Q: What are the target and the starting binder?

A: The target is an S100-A1-like protein from the corn snake, Pantherophis guttatus: MPRQLERAMEIIINVFHQYSSKGGDKDKLSKKELKELLQKELGLETQKYPEGVDKIMRDLDQNGDGQVSFQEFVNLAVTVLITRNPSFSEET

The starting binder is a nanobody: QVQLQESGGGLVQAGGSLRLSCVASGRTDDLDILVWFRQAPGKERKFVAAIILGLTMYAESVKGRFTISRDNAKNTVHLQMNSLKPEDTAVYYCHSRYRFSLDGYWGKGTQVTVSS

The two are predicted to dock like this:
Amino acid sequence: MPRQLERAMEIIINVFHQYSSKGGDKDKLSKKELKELLQKELGLETQKYPEGVDKIMRDLDQNGDGQVSFQEFVNLAVTVLITRNPSFSEET
Amino acid sequence: QVQLQESGGGLVQAGGSLRLSCVASGRTDDLDILVWFRQAPGKERKFVAAIILGLTMYAESVKGRFTISRDNAKNTVHLQMNSLKPEDTAVYYCHSRYRFSLDGYWGKGTQVTVSS
């Protein structure tokens, strides 16, 4: 039986691949796939400010190929999770 | 250094509206994460809404009633609160930080009181 953290990471990988496998490079997210993932799985609203997804793509896409790797996606996901949880905010 | 100052709180009847503002001053470039939290008396501080890298997110309890927005020209974040309910009564705090930092900045809060 995998350890709890290993199971959590496998879930993250599976969710990533549900969206990345829809077309193109099956191990990376296109802009469309990233937008769908962020909206459906992380609850981020993308319709009112569509330039936000463009900014995220530019910031995450290190090699300029228009796609987001699993590593880059995880960095974004962590940012979203920390933002929602006040326990990660510095206290005096 | 960044300083945050909230304003726009007050007393309002249920069903009413308020618009909160948070003005940032100091080193405000690259503040990519802007958040409203609220804290009711005797309760823990709770997430309300955020702008994260240009995208928005809302707590389920306020979705459809509250709208977060940003005016970059004035370094100001707004929270438009409509259809207010007594359970929205709280001190509302503005919070911001840079994308890759756990260090953040807090305002002093503004009281919102919704009477039945």
């Amino acid at each position: 039986m995998p350890r709890q953290l290993e199971r959590a990471m496998e879930i993250i990988i599976n969710v990533f691949h549900q969206y990345s496998s829809k077309g193109g490079d099956k191990d990376k997210l296109s802009k469309k796939e990233l937008k769908e993932l962020l909206q459906k799985e992380l609850g981020l609203e993308t319709q009112k400010y569509p330039e936000g997804v463009d900014k995220i793509m530019r910031d995450l896409d290190q090699n300029g190929d228009g796609q987001v790797s699993f590593q880059e996606f995880v960095n974004l996901a962590v940012t979203v999770l920390i933002t929602r949880n006040p326990s990660f905010s510095e206290e005096t | 250094q960044v300083q945050l100052q909230e304003s726009g709180g007050g007393l309002v009847q249920a069903g009413g509206s308020l618009r909160l503002s948070c003005v940032a001053s100091g080193r405000t470039d690259d503040l990519d994460i802007l958040v409203w939290f609220r804290q009711a008396p005797g309760k823990e501080r709770k997430f309300v809404a955020a702008i994260i890298l240009g995208l928005t997110m809302y707590a389920e309890s306020v979705k459809g009633r509250f709208t977060i927005s940003r005016d970059n020209a004035k370094n100001t974040v707004h929270l438009q609160m409509n259809s207010l309910k007594p359970e929205d009564t709280a001190v509302y705090y503005c919070h911001s930080r840079y994308r890759f930092s756990l260090d953040g900045y807090w305002g002093k809060g503004t009281q919102v009181t919704v009477s039945s």

Numbering is sequential along each chain and follows no antibody scheme. All structures and outcomes here are computed rather than measured, with binding judged from the modelled complexes.

Q: Where does the nanobody sit?

A: On a largely helical surface. Its CDR2 lies against the target's L44–Y49 loop and the nonpolar helix residues I56 and V80. CDR3 reaches target D59, I82 and S89, while the framework meets R84 and P86.

Q: What does I51Y do in CDR2?

A: Predicted affinity rises, and this design becomes the baseline. The binder's I51 has no lasting target contact, whereas tyrosine reaches target Y49, probably offering a broad surface for that ring to rest against. Framework R70 also gains a hydrogen bond involving the backbone with Y49.

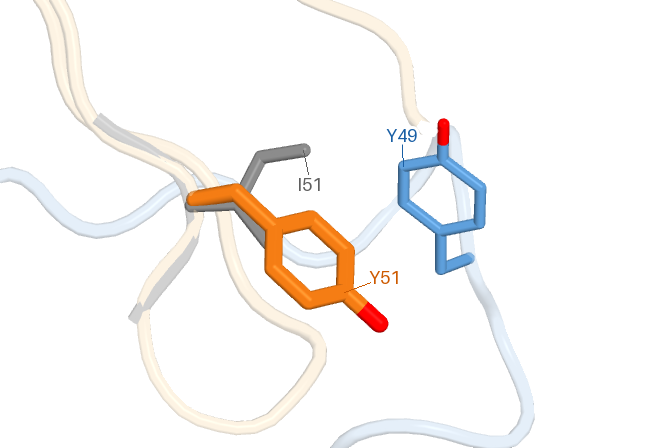
I51Y beside target Y49, with the old side chain gray, the new one orange and target residues blue. The close-ups each come from a single predicted structure, whose polar contacts are dashed; the text follows the consensus of the predictions, so the two can differ.

Q: What about T56L in CDR2 with F100W in CDR3?

A: The pair is predicted to boost binding and is carried forward. Leucine keeps threonine's backbone hydrogen bond to target E45 and its contact with Y49, and adds K48, whose long carbon chain may suit it. F100 has no stable contact, but the larger tryptophan reaches target L60, N75, L76 and T79. This design alone cannot separate the two effects.

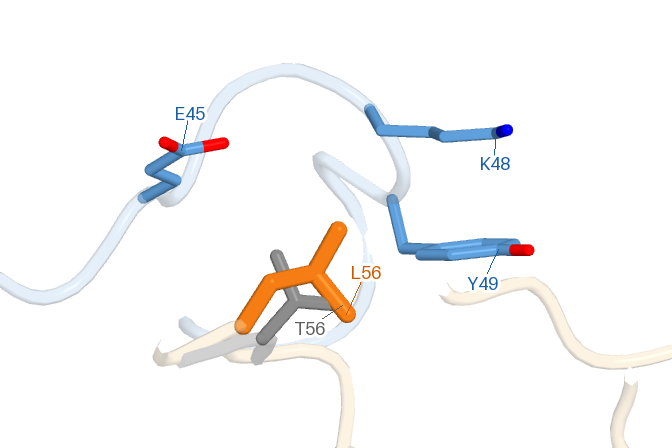
T56L with target E45, K48 and Y49.

Q: And M57A in CDR2 with W100F?

A: That design ranks worse, so the baseline stands. Methionine lies against target L44, V80 and R84, while alanine only grazes L44 and R84. Phenylalanine retains just N75 from tryptophan's patch. Both edits give up contact, and either could be responsible.

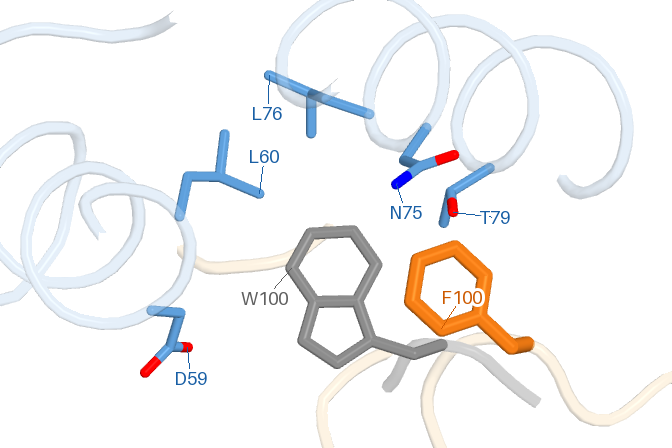
W100F with target D59, L60, N75, L76 and T79.

Q: How do L53G and M57S fare in CDR2?

A: Together they are computed to be favorable, and both join the baseline. Glycine gives up leucine's packing against target I56, and serine trades methionine's contacts for a hydrogen bond to target R84. The binder's L55 now reaches target L38, though W100 loses L76 and T79. Smaller residues may let the loop settle differently, but neither edit can be credited alone.

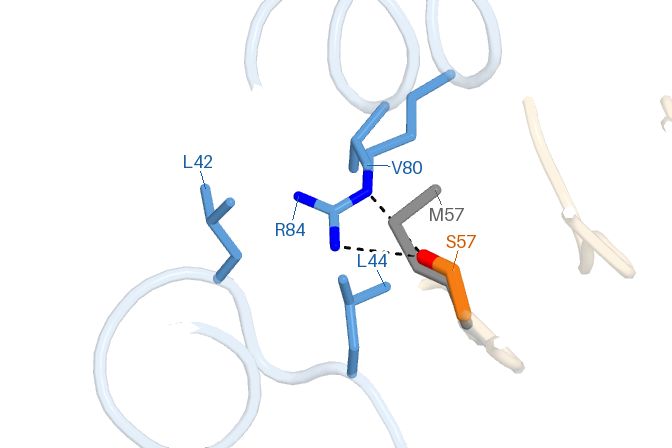
M57S with target L42, L44, V80 and R84.

Q: What happens with L102D and D103E in CDR3?

A: Predicted affinity is essentially unchanged, and neither is kept. Aspartate loses leucine's contact with target I82, and position 103 has no lasting contact with either acid. The I82 contact seems to contribute little.

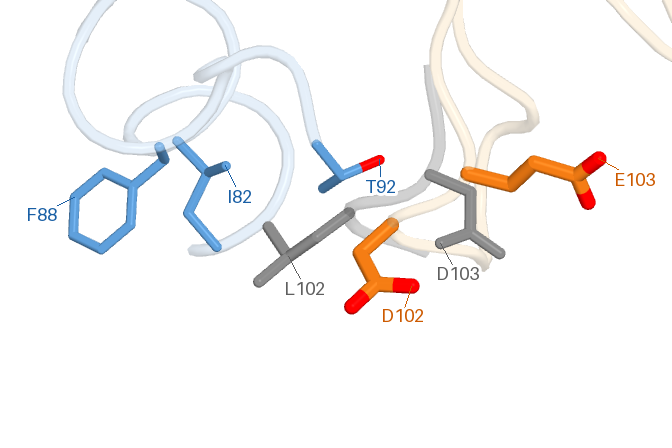
L102D and D103E with target I82, F88 and T92.

Q: What does G54A do in CDR2?

A: The design is predicted to bind more weakly. Glycine skims target E45, Y49, G52 and V53, while alanine's methyl group presses against Y49 and G52. The loop may sit too close for a side chain, or need a backbone shape that glycine allows.

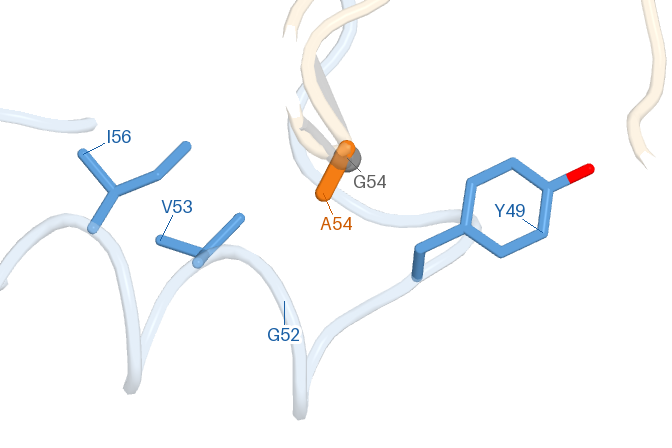
G54A with target Y49, G52, V53 and I56.

Q: And Y51I together with W100F?

A: Predicted affinity falls sharply. Isoleucine loses target Y49, and phenylalanine keeps N75 but loses L60. The binder's L56 also comes away from target K48 and Y49, suggesting a loosened CDR2. A new salt bridge from binder D32 to target K55 comes with D32 lying near the like-charged D59.

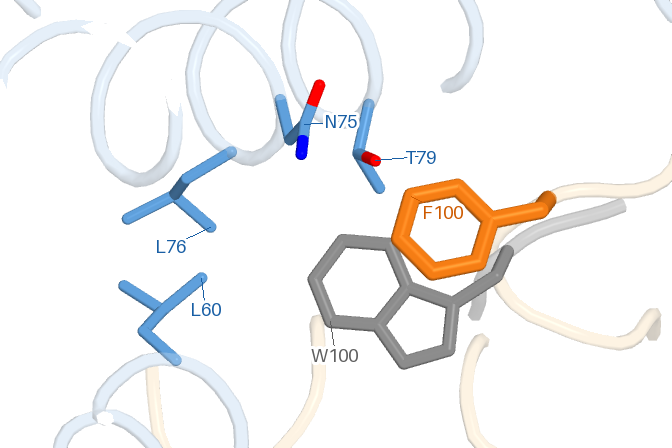
W100F with target L60, N75, L76 and T79.

Q: What about Y51V with I52S in CDR2?

A: This ranks far worse. In the baseline, Y51 meets target Y49 and I52 rests against target V80 and T83. Shrinking both plausibly removes important nonpolar surface, but the modelled placement is too uncertain to describe new contacts.

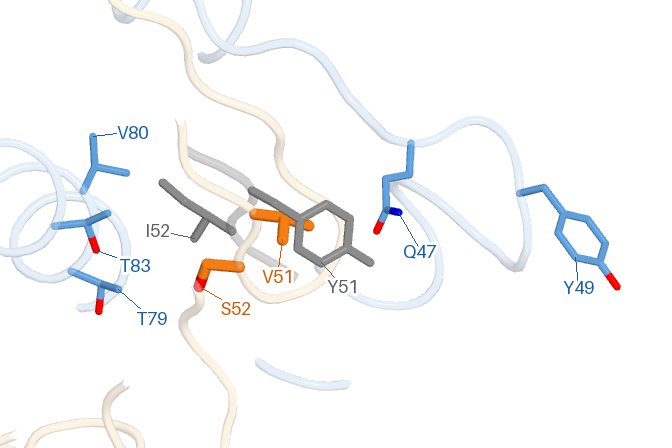
I52S and Y51V with target Q47, Y49, T79, V80 and T83.

Q: How do I52Y and G53Q fare?

A: They are predicted to diminish binding greatly. Tyrosine meets target L76 and T79 instead of isoleucine's V80 and T83. Glutamine, replacing a glycine that only brushes the target, contacts K55 and hydrogen-bonds to D59. Elsewhere, the hydrogen bonds from binder R70 to target Y49 and binder H95 to target S89 disappear, so the added bulk may displace the nanobody.

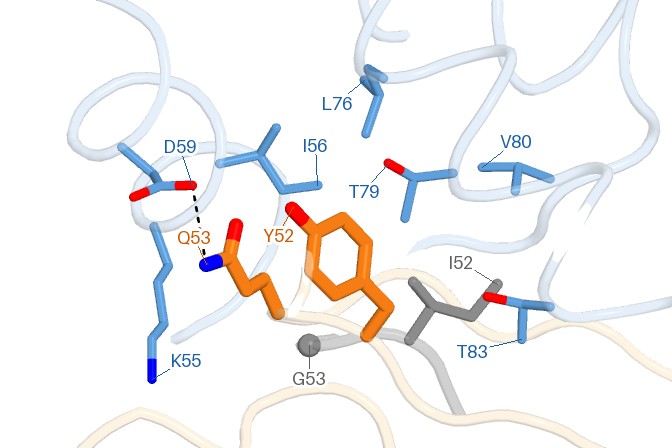
I52Y and G53Q with target K55, I56, D59, L76, T79, V80 and T83.

Q: What about Y51I with S57A?

A: The combination is computed to be strongly unfavorable. Position 51 again loses target Y49, as does the binder's L56. Alanine lacks serine's hydroxyl, so the hydrogen bond to target R84 gives way to faint contact with L44 and R84. That bond's own worth remains unclear because Y51 goes too.

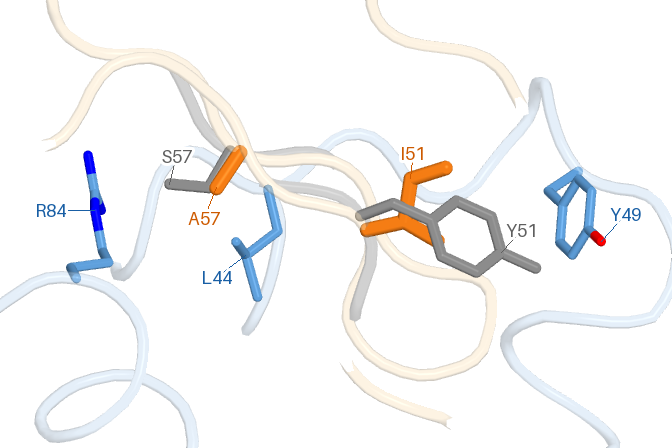
S57A and Y51I with target L44, Y49 and R84.

Q: What does D103Y do in CDR3?

A: It ranks about the same, and the baseline stays. Aspartate has no steady partner, while tyrosine reaches E90 and T92 at the target's tail. Meanwhile binder W100 loses target L60. The changes may offset each other, or contact with a potentially mobile tail may be worth little.

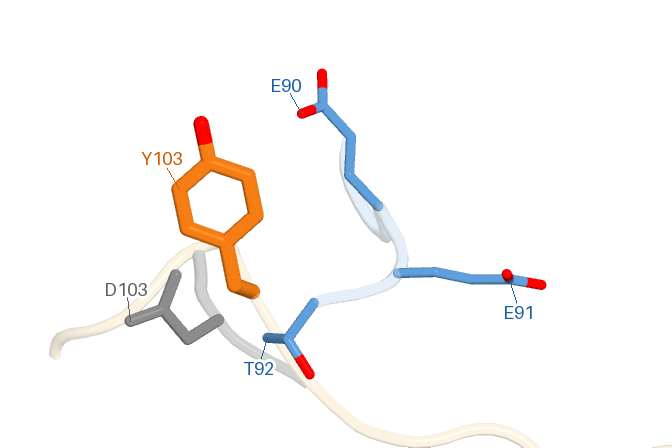
D103Y with target E90, E91 and T92.

Q: And G53F?

A: Predicted affinity falls. Where glycine brushes target G52, V53 and I56, phenylalanine lies against I56, L76 and T79, but binder L55 loses target L38. The ring may keep L55 from seating fully. That would fit the earlier designs with leucine at 53, which also lack the L38 contact.

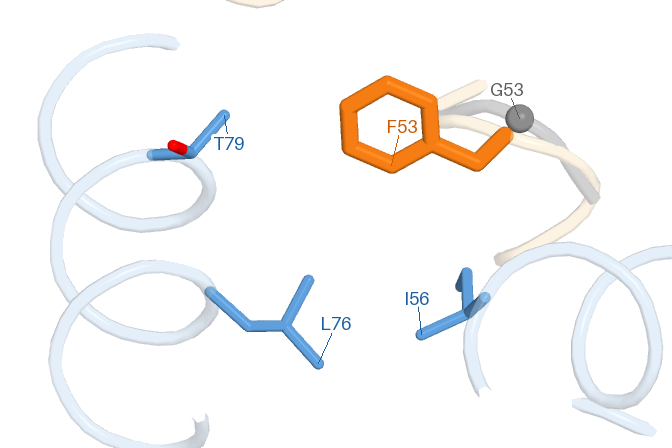
G53F with target I56, L76 and T79.

Q: How does Y51I fare with R97K in CDR3?

A: The design is predicted to bind much more weakly. Target Y49 again loses both binder positions 51 and 56. Arginine hydrogen-bonds to target T83, whereas the shorter lysine only grazes I82, T83 and S89. Other designs containing Y51I also fare very poorly, so lysine's share is unknown.

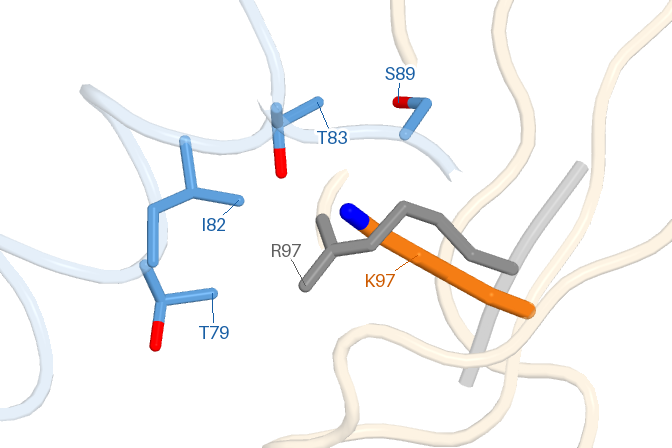
R97K with target T79, I82, T83 and S89.

Q: What about I52Y with D103E?

A: These edits are computed to be highly unfavorable. Tyrosine keeps isoleucine's contacts with target V80 and T83 and adds L44, glutamate at the previously unengaged 103 brushes T92, and binder W100 loses target L60. The contacts hardly explain so large a drop. Since D103E appears in an earlier neutral design, a poor fit for tyrosine is the likelier cause.

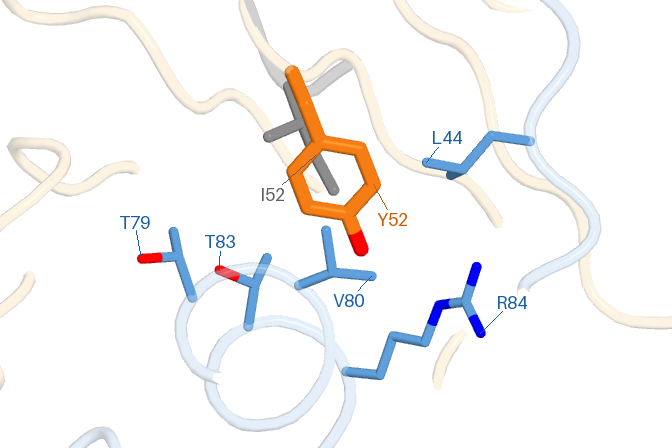
I52Y with target L44, T79, V80, T83 and R84.

Q: What happens with G54F?

A: It ranks far worse. In place of glycine's light contacts, the ring lies against target Y49, E51, G52 and K55, while neighboring binder L55 loses target L38 and T46. Together with the milder result for alanine, this suggests that bulk here pries the loop out of position.

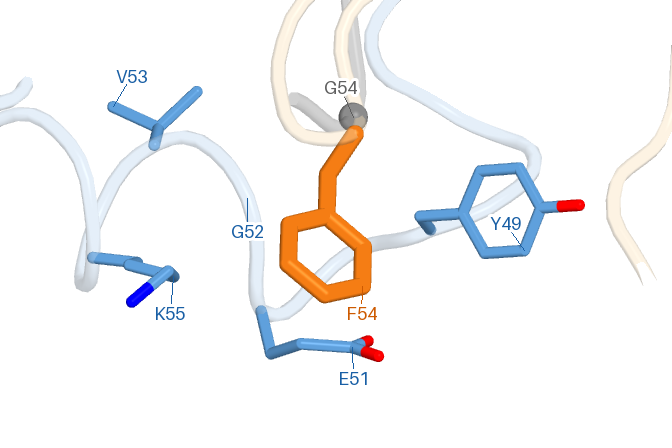
G54F with target Y49, E51, G52, V53 and K55.

Q: And L56T?

A: Predicted affinity falls steeply. Threonine preserves the backbone hydrogen bond to target E45 and the contact with Y49, but loses K48, and binder L55 loses target L38. This isolates position 56, where leucine's longer, nonpolar side chain probably helps hold CDR2 against the target's loop.

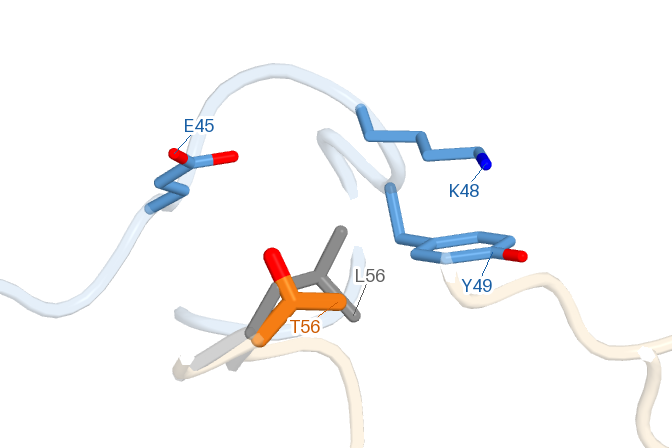
L56T with target E45, K48 and Y49.

Q: Which design is best overall?

A: The one carrying I51Y, L53G, T56L, M57S and F100W. It ranks far better than the start, and its predicted interface is confident: QVQLQESGGGLVQAGGSLRLSCVASGRTDDLDILVWFRQAPGKERKFVAAYIGGLLSYAESVKGRFTISRDNAKNTVHLQMNSLKPEDTAVYYCHSRYRWSLDGYWGKGTQVTVSS

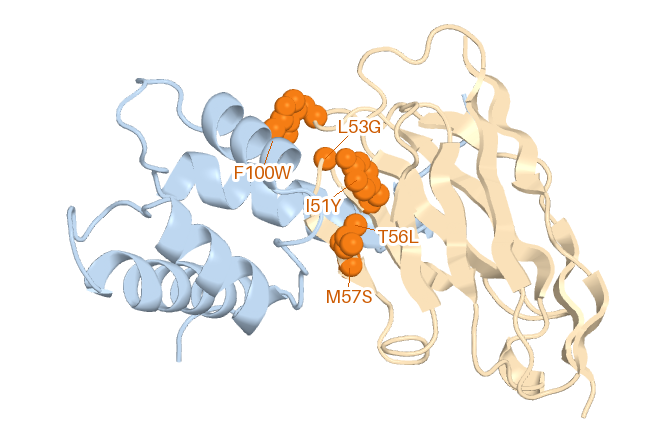
The whole final complex, with the target pale blue, the binder pale orange and side chains that differ from the start as orange spheres.

Q: What does this target want from a binder?

A: The predictions favor a closely fitted CDR2. The clearest preferences are tyrosine at binder position 51 against target Y49, leucine at 56 against K48 and Y49, and glycines at 53 and 54. Those glycines appear to let binder L55 settle among target L38, L44, T46 and I56. Isoleucine, a medium-sized nonpolar residue, seems to suit position 52 against V80 and T83.

The favored design also has a small hydrogen-bonding serine at 57 for target R84, a large tryptophan at 100 for L60 and N75, and R97 bonding to T83, though none is tested alone. Binder R99 forms a salt bridge with target D59, and H95 and W106 hold S89, but their importance is untested. Positions 102 and 103 look tolerant.

The predictions argue against replacing Y51 or L56 with smaller residues, putting tyrosine at 52, or adding bulk at 53 and 54, even when it makes new contacts.